Q: What is the target, and where is its binding site?

A: It is a YhzD-like protein from Bacillales, possibly a single domain of it. The modeled site spans strands, loops and nearby helical residues.

Q: Here is the target sequence: MEELETVYVIETLEDLYVVEDEVFEGKVLDGVLELATQFNSRREANDFLAEMSEAGISGKIKEAKIFIKVMK

The starting binder is an antibody Fv: VH: QVQLVQSGAEVKKPGASVKVSCKAFGYTFTSYYIHWVRQAPGQGLEWVGWINPDKGKTNYAQKFQGRVTMTRDTSISTAYMELSRLRSDDTAVYYCARMIKQLRTLDIWGQGTMVTVSS VL: DIQMTQSPSSVSASVGDRVTIACRASESIRSFLNWYQQRPGKAPQLLIYAASKLQSGVPSRFSGSGSGTDFTLTINSLQPEDFATYYCQQAYKKSWTFGGGTKLEIK

Computed backbone of the complex, before any changes:
């Protein structure tokens, strides 16, 4: 397993992640980490989280590491 | 305060059309999809469709395809649902509701509009 | 369309009882499942979103669980104000579907 990069995701206090919404466009909350929107910096993630707070959604910025595994 | 106010009750004959209005107050109308949900007397909730007020894009339940048209007038923050070729089993309370997109929830509902279809 | 099946269609229970309502989707909807409460003569109100998350202001005696196709709503200590009809609703696809509803009657 090889680590490729570090990114930032937004997790809500209820273990949901901010994800790209392919149905209604924009962002949606989903319980699947692998689908989480990846931000390159805490500042970018924090700016988006501030926008979500207007809808009453609070959360935490989490650091996530991306790995690859060649299945055989 | 955030609210949705709907037009008044309607009585229609079979074959007619009805157009229900839903006026938004206290929030940016174009930022939230509006859903329409109906409920026949003594029955459950039935999803009719949604409109994106910003772009006017719509999606209807298959049952209503070809009979329902959802529109909006952004200058007066009002959504509309028109149902044509009415029949007696269209008798229901019709609700509009605002979607919180990030949660895919209906958080604010209008008071409902009773539409009665009788001969 | 994704079909949502609720059971039971009605239940009669006493204050203080624990009540469980089931909802089953015809295909996986992951956690895109909402619960609504509707009191007689009123518009529905959001109770639970994302299968298990309580809407603001909802008492902690309400809980939701499940993912995929099988979901439950539980009321752990039934109160008189819980007399209502409860609906599950899938928000997984662009076309939404409600369950048939469960009427909760208080003895």
């Amino acid at each position: 397993m090889e680590e490729l990069e570090t990114v930032y995701v937004i997790e809500t206090l209820e273990d949901l992640y901010v994800v790209e919404d392919e149905v209604f466009e924009g962002k949606v909350l989903d319980g699947v980490l692998e689908l989480a929107t990846q931000f390159n910096s805490r500042r970018e993630a924090n700016d988006f989280l501030a926008e979500m707070s207007e809808a009453g959604i609070s959360g935490k910025i989490k650091e996530a590491k991306i790995f690859i595994k060649v299945m055989k | 305060q955030v609210q949705l106010v709907q037009s008044g009750a309607e009585v229609k004959k079979p074959g007619a059309s009805v157009k229900v209005s839903c006026k938004a107050f206290g929030y940016t109308f174009t930022s939230y999809y509006i859903h329409w949900v109906r409920q026949a007397p003594g029955q459950g909730l039935e999803w009719v469709g949604w409109i994106n007020p910003d772009k006017g894009k719509t999606n209807y339940a298959q049952k209503f395809q070809g009979r329902v048209t959802m529109t909006r007038d952004t200058s007066i923050s009002t959504a509309y649902m028109e149902l044509s070729r009415l029949r007696s089993d269209d008798t229901a309370v019709y609700y509009c509701a605002r979607m919180i997109k990030q949660l895919r929830t209906l958080d604010i509902w209008g008071q409902g509009t009773m539409v009665t279809v009788s001969s | 369309d994704i079909q949502m099946t609720q059971s039971p269609s009605s239940v009669s229970a006493s204050v203080g009882d624990r009540v469980t309502i089931a909802c089953r989707a015809s295909e996986s909807i992951r956690s895109f499942l909402n619960w609504y409460q509707q009191r007689p003569g009123k518009a529905p109100q959001l109770l639970i979103y994302a299968a298990s998350k309580l809407q603001s202001g909802v008492p902690s005696r309400f809980s939701g669980s499940g993912s995929g196709t099988d979901f439950t709503l539980t009321i752990n200590s039934l109160q008189p104000e819980d007399f209502a009809t409860y609906y599950c609703q899938q928000a997984y696809k662009k076309s939404w579907t409600f369950g048939g509803g469960t009427k909760l009657e208080i003895k």

How should I read the results?

A: The structures are computed, so every effect on binding is a prediction rather than a measurement. Numbering is sequential along each chain, not by an antibody scheme. The starting design, our initial running best, has no reliable placement on the target.

Q: Good or bad for binding: heavy-chain K101N with R104F?

A: Bad, by prediction. These mutations replace positive charges in the CDR-H3 loop with an amide and an aromatic ring. The binder's placement stays uncertain, so contacts cannot explain the decline.

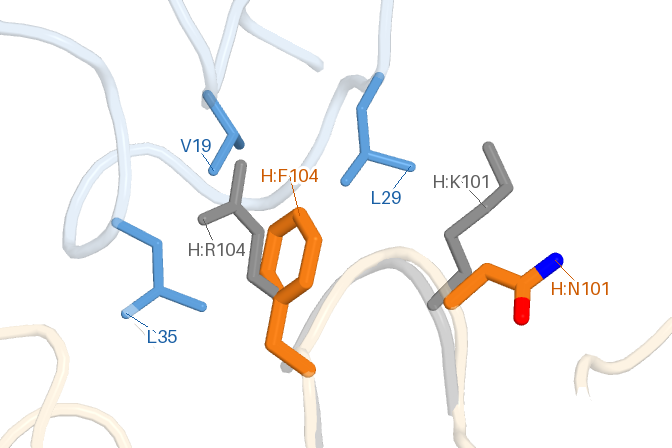
Heavy-chain K101N and R104F are overlaid near target Val19, Leu29 and Leu35, with old side chains gray, new ones orange and target residues blue. Throughout, dashed lines are the polar contacts of just the one model drawn; the text follows the consensus of the predictions, so the two can differ.

Q: Does heavy-chain Y33D weaken the interaction?

A: No, the predicted interaction is essentially unaffected. A short acidic side chain replaces an aromatic one in CDR-H1 and finds no consistent partner on the target. The start remains the running best.

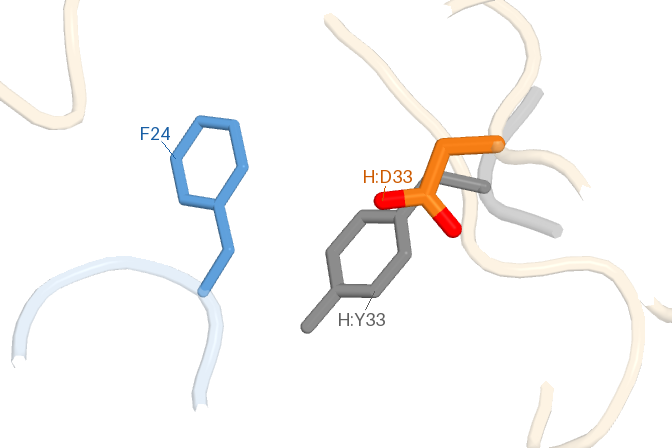
Heavy-chain Y33D is shown with target Phe24.

Q: Does light-chain K93I leave the target bound more firmly than the running best does?

A: No, less firmly in the model. Isoleucine replaces a charge in CDR-L3 with a branched hydrocarbon, but neither version docks convincingly, leaving the cause unclear.

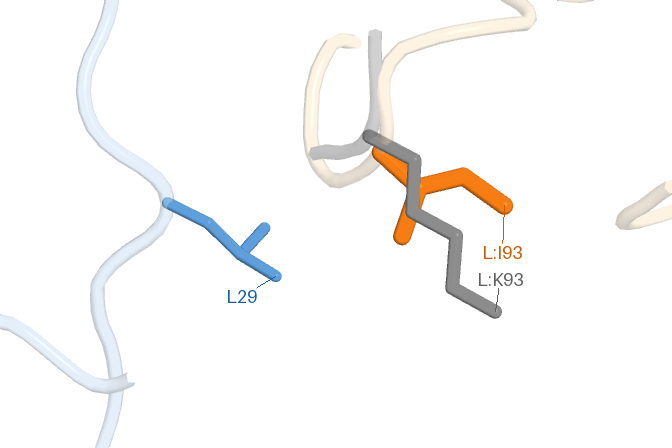
Light-chain K93I is overlaid near target Leu29.

Q: Is heavy-chain K101D with R104F good or bad for binding?

A: Bad, the prediction says. This design reverses one CDR-H3 charge and removes another, and still has no clear pose. It shares R104F with the earlier pair, but neither design isolates that mutation.

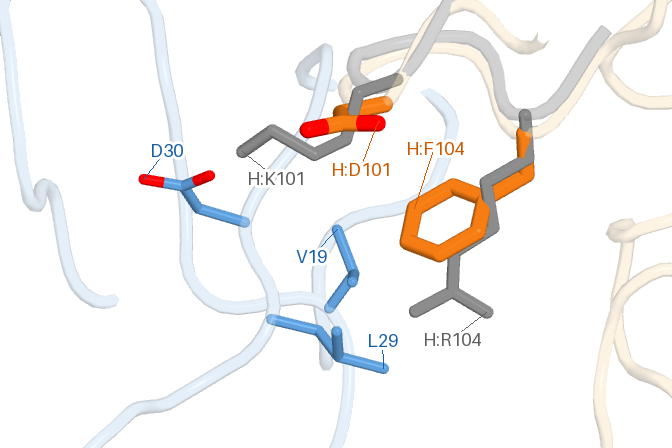
Heavy-chain K101D and R104F are overlaid near target Val19, Leu29 and Asp30.

Q: Does heavy-chain K101Q alone weaken the interaction?

A: No, the predicted interaction tightens, and this becomes the running best. A defined pose emerges, with heavy-chain Gln101 hydrogen-bonding to target Asp21 and the backbone of Phe24 and Glu25 while resting against Phe24 and Gly26. An amide can both donate and accept hydrogen bonds, which plausibly suits this stretch of exposed backbone.

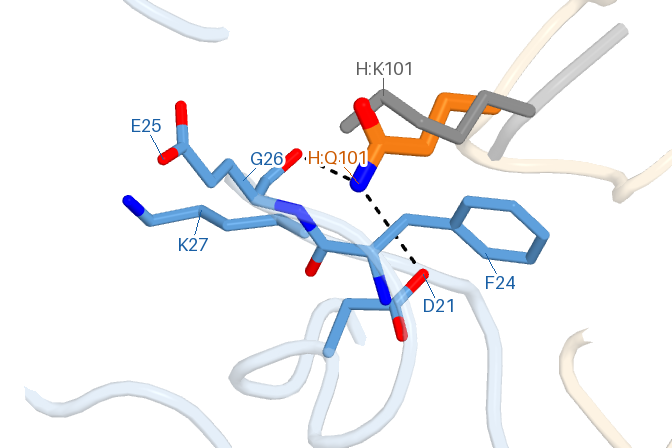
Heavy-chain K101Q is shown with target Asp21, Phe24, Glu25 and Gly26.

Q: I'm curious whether adding heavy-chain Q102L leaves the target bound more firmly.

A: Yes, far more firmly by prediction, and it is carried forward. Glutamine at this CDR-H3 position touches target Ile57 and makes a backbone-to-backbone hydrogen bond with Leu29. Leucine keeps that bond and nestles against target Lys27, Val28, Leu29 and Phe48, a largely hydrophobic patch that probably suits it better than a polar amide.

Elsewhere, heavy-chain Tyr33 and light-chain Lys53 gain hydrogen bonds to the target backbone at Phe24 and Leu13, respectively, and light-chain Phe32 meets target Asp30. Heavy-chain Ile100 loses touch with target Ala55, as does heavy-chain Gln101 with target Gly26.

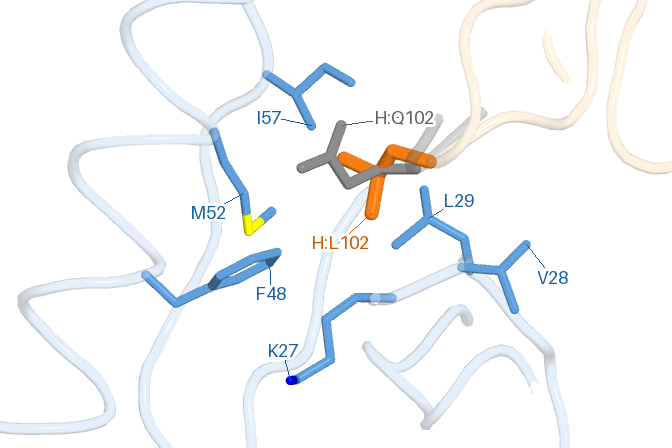
Heavy-chain Q102L is shown with target Lys27, Val28, Leu29, Phe48 and Ile57.

Q: Good or bad for binding: light-chain S31R with Y49F?

A: Good in the model, and both join the running best. In CDR-L1, Ser31 has no lasting target contact, whereas arginine forms a salt bridge with target Asp15. Framework position 49 leans on target Leu13 with either ring. The new charge pair is a plausible explanation, but the two mutations' effects cannot be separated.

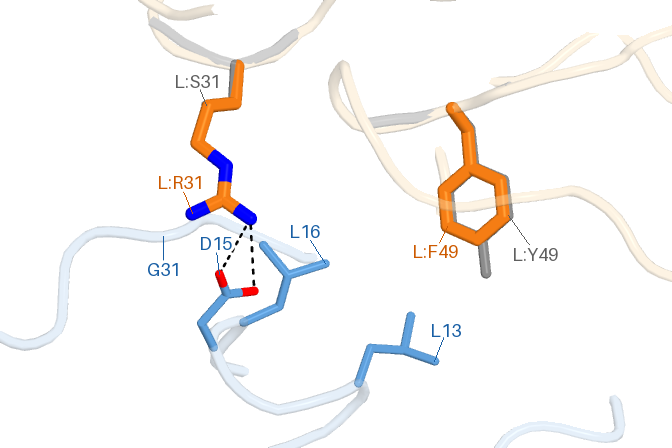
Light-chain S31R and Y49F are shown with target Leu13, Asp15 and Leu16.

Q: Does going back to lysine with heavy-chain Q101K weaken the interaction?

A: No, predicted binding is essentially unchanged, and glutamine stays. Lysine swaps the hydrogen bond to target Asp21 for a salt bridge, still lies against Phe24, and bonds to the backbone of Glu25 and Lys27. Glutamine's earlier advantage thus seems to depend on context: with the intervening mutations present, either long polar side chain serves.

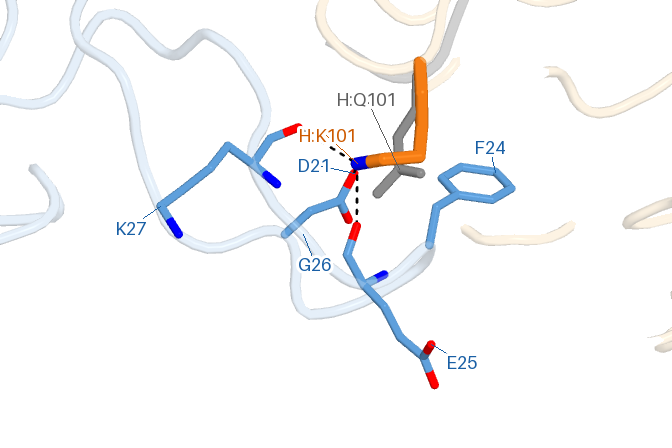
Heavy-chain Q101K is shown with target Asp21, Phe24, Glu25 and Lys27.

Q: Is the target held more firmly with light-chain A50M?

A: No, about as firmly in the prediction, so alanine stays. Alanine in CDR-L2 only grazes target Leu16, while the longer methionine settles against it. Added hydrophobic contact need not bring a gain.

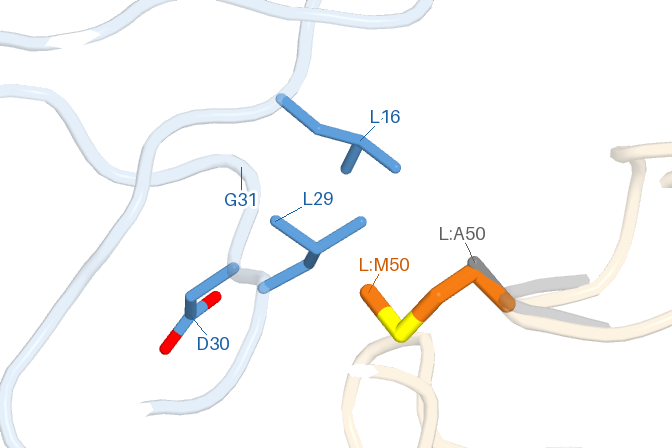
Light-chain A50M is shown with target Leu16, Leu29 and Asp30.

Q: Is heavy-chain Q101I with R104N good or bad for binding?

A: Very bad, by prediction, and the pose becomes uncertain. In the running best, heavy-chain Arg104 forms a salt bridge with target Asp21 and lies along Val23, Phe24 and Val28. Asparagine lacks that charge and reach, while isoleucine cannot make the side-chain hydrogen bonds of heavy-chain Gln101. Either loss could contribute.

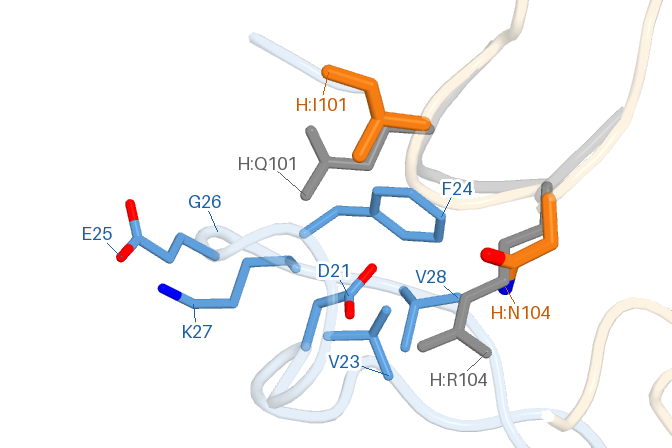
Heavy-chain Q101I and R104N are overlaid near target Asp21, Val23, Phe24 and Val28.

Q: Does heavy-chain M99W with Q101R weaken the interaction?

A: Yes, it greatly weakens the modeled interaction, leaving no dependable pose. Heavy-chain Met99 and Gln101 both sit against target Phe24 in the running best. Enlarging both may crowd that ring and disturb the nearby hydrogen bonds.

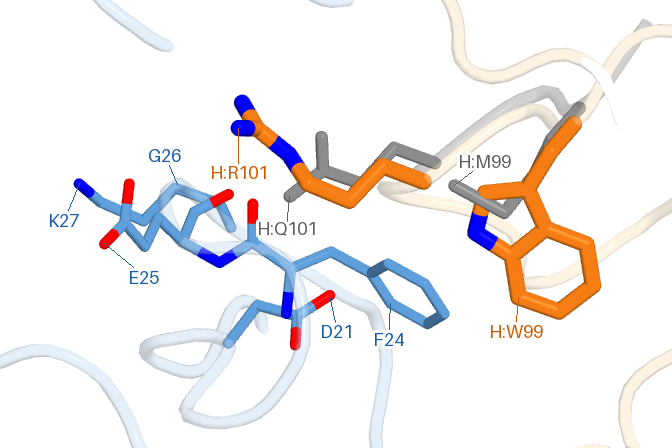
Heavy-chain M99W and Q101R are overlaid near target Asp21, Phe24 and Glu25.

Q: Does heavy-chain M99W alone hold the target more firmly than the running best?

A: No, less firmly, though the predicted loss is smaller than for the pair. Tryptophan still touches target Phe24, and light-chain Trp96 gains contact with target Val23. However, heavy-chain Tyr33 and Gln101 lose their hydrogen bonds to the target's Phe24 backbone, and heavy-chain Leu102 parts from target Lys27. The bulky ring seems to displace its neighbors.

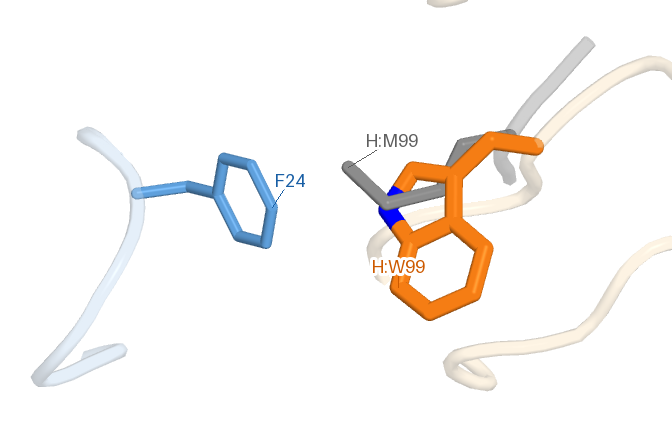
Heavy-chain M99W is shown with target Phe24.

Q: Good or bad for binding: light-chain F32N?

A: Neither, in the model, so phenylalanine stays. Its ring rests on target Asp30, whereas asparagine only brushes Leu29 and Asp30. Heavy-chain Gln101 trades its existing hydrogen bonds for bonding to the target's Lys27 backbone. Meanwhile, heavy-chain Trp50 meets target Val23 and heavy-chain Lys57 forms a salt bridge with target Glu25, perhaps offsetting the losses.

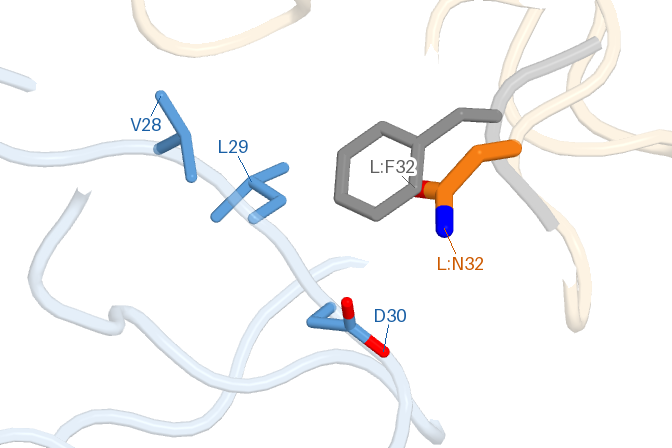
Light-chain F32N is shown with target Val28, Leu29 and Asp30.

Q: Does heavy-chain L102V with R104W weaken the interaction?

A: Yes, predicted binding falls sharply, and the binder has no clear placement. Valine may be too short to fill leucine's place by target Phe48, and tryptophan cannot reproduce arginine's salt bridge with target Asp21. Each mutation's share is unknown.

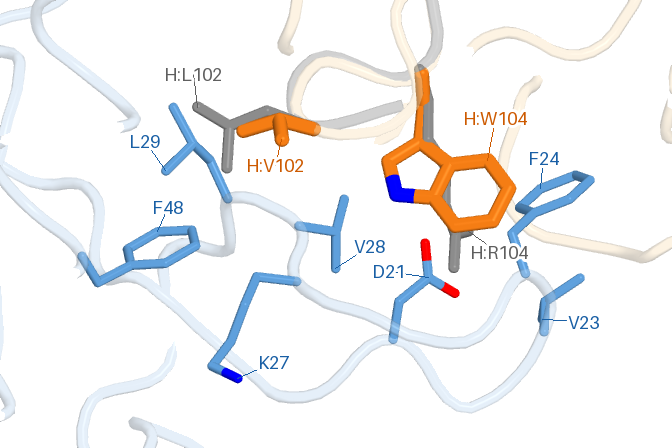
Heavy-chain L102V and R104W are overlaid near target Asp21, Val28, Leu29 and Phe48.

Q: I'm curious whether light-chain F32W leaves the target bound more firmly.

A: No, far less firmly by prediction. Tryptophan keeps the contact with target Asp30, but heavy-chain Gln101 loses its hydrogen bonds to target Asp21 and the Glu25 backbone, and heavy-chain Arg104 leaves target Val23. In exchange, heavy-chain Gln101 bonds to the target's Lys27 backbone and light-chain Lys94 touches target Val23. The larger ring may shift the binder, but F32N disrupts similar bonds without penalty, so the contacts do not fully explain the drop.

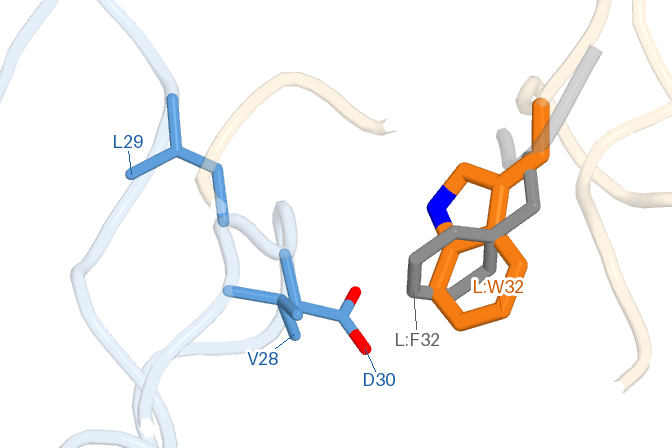
Light-chain F32W is shown with target Val28, Leu29 and Asp30.

Q: Is heavy-chain Q101S with L102Y good or bad for binding?

A: Bad, in the model. Serine only skims target Asp21, Lys27 and Val28, without glutamine's hydrogen bonds. Tyrosine keeps the backbone bond to target Leu29 and touches Phe48 and Ala55, but lacks leucine's close fit along Lys27, Val28 and Leu29. Lost reach, altered shape or both may be responsible.

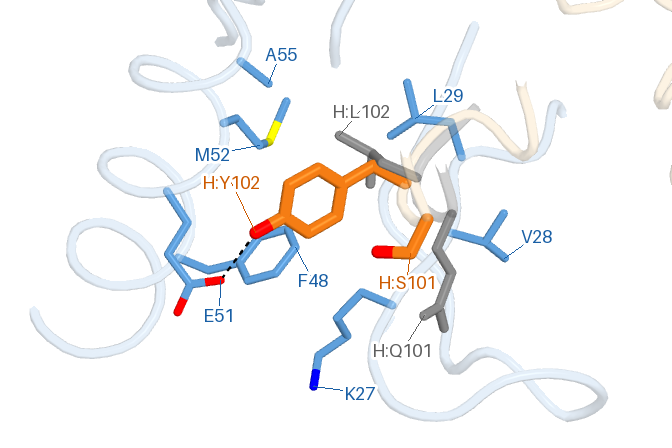
Heavy-chain Q101S and L102Y are shown with target Lys27, Val28, Leu29, Phe48 and Ala55.

Q: Does heavy-chain M99Y weaken the interaction?

A: Yes, it weakens the predicted interaction, and methionine stays. Tyrosine still contacts target Phe24, but heavy-chain Tyr33 and Gln101 no longer pack against that residue. As with tryptophan, a rigid ring appears to interfere where flexible methionine leaves room.

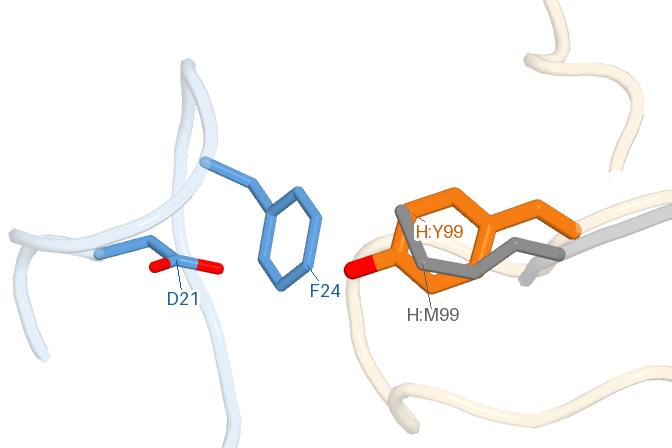
Heavy-chain M99Y is shown with target Asp21 and Phe24.

Q: Which design is best overall?

A: The one carrying heavy-chain K101Q and Q102L with light-chain S31R and Y49F. It is predicted to bind far better than the start, with a confidently modeled interface.

Its sequences are: VH: QVQLVQSGAEVKKPGASVKVSCKAFGYTFTSYYIHWVRQAPGQGLEWVGWINPDKGKTNYAQKFQGRVTMTRDTSISTAYMELSRLRSDDTAVYYCARMIQLLRTLDIWGQGTMVTVSS VL: DIQMTQSPSSVSASVGDRVTIACRASESIRRFLNWYQQRPGKAPQLLIFAASKLQSGVPSRFSGSGSGTDFTLTINSLQPEDFATYYCQQAYKKSWTFGGGTKLEIK

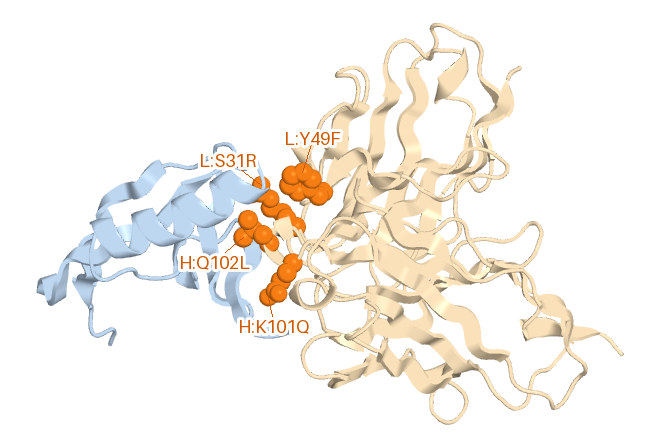
The final complex shows the target in pale blue, the binder in pale orange and the side chains that differ from the start as orange spheres.

Q: What does this target want from a binder?

A: The predictions favor an interface centered on CDR-H3. Heavy-chain Leu102, which brings the largest predicted gain, fits the hydrophobic patch at target Val28, Leu29 and Phe48, with heavy-chain Leu103 alongside on target Leu29 and Ile57. Heavy-chain position 101 suits a long hydrogen-bond donor, glutamine or lysine, that reaches target Asp21 and the nearby backbone. Heavy-chain Arg104 pairs with the same aspartate, while heavy-chain Tyr33, Trp50 and flexible Met99 join light-chain Trp96 around target Phe24.

On the light chain, the favored design sets positive charges against target acids: Arg30 meets target Asp30, and Arg31 and Lys53 meet target Asp15. A ring at light-chain position 49 covers target Leu13.

The predictions argue against bulky aromatics at heavy-chain position 99 and tryptophan at light-chain position 32. They also disfavor every design that replaces heavy-chain Leu102 or Arg104, although those replacements always come with another mutation.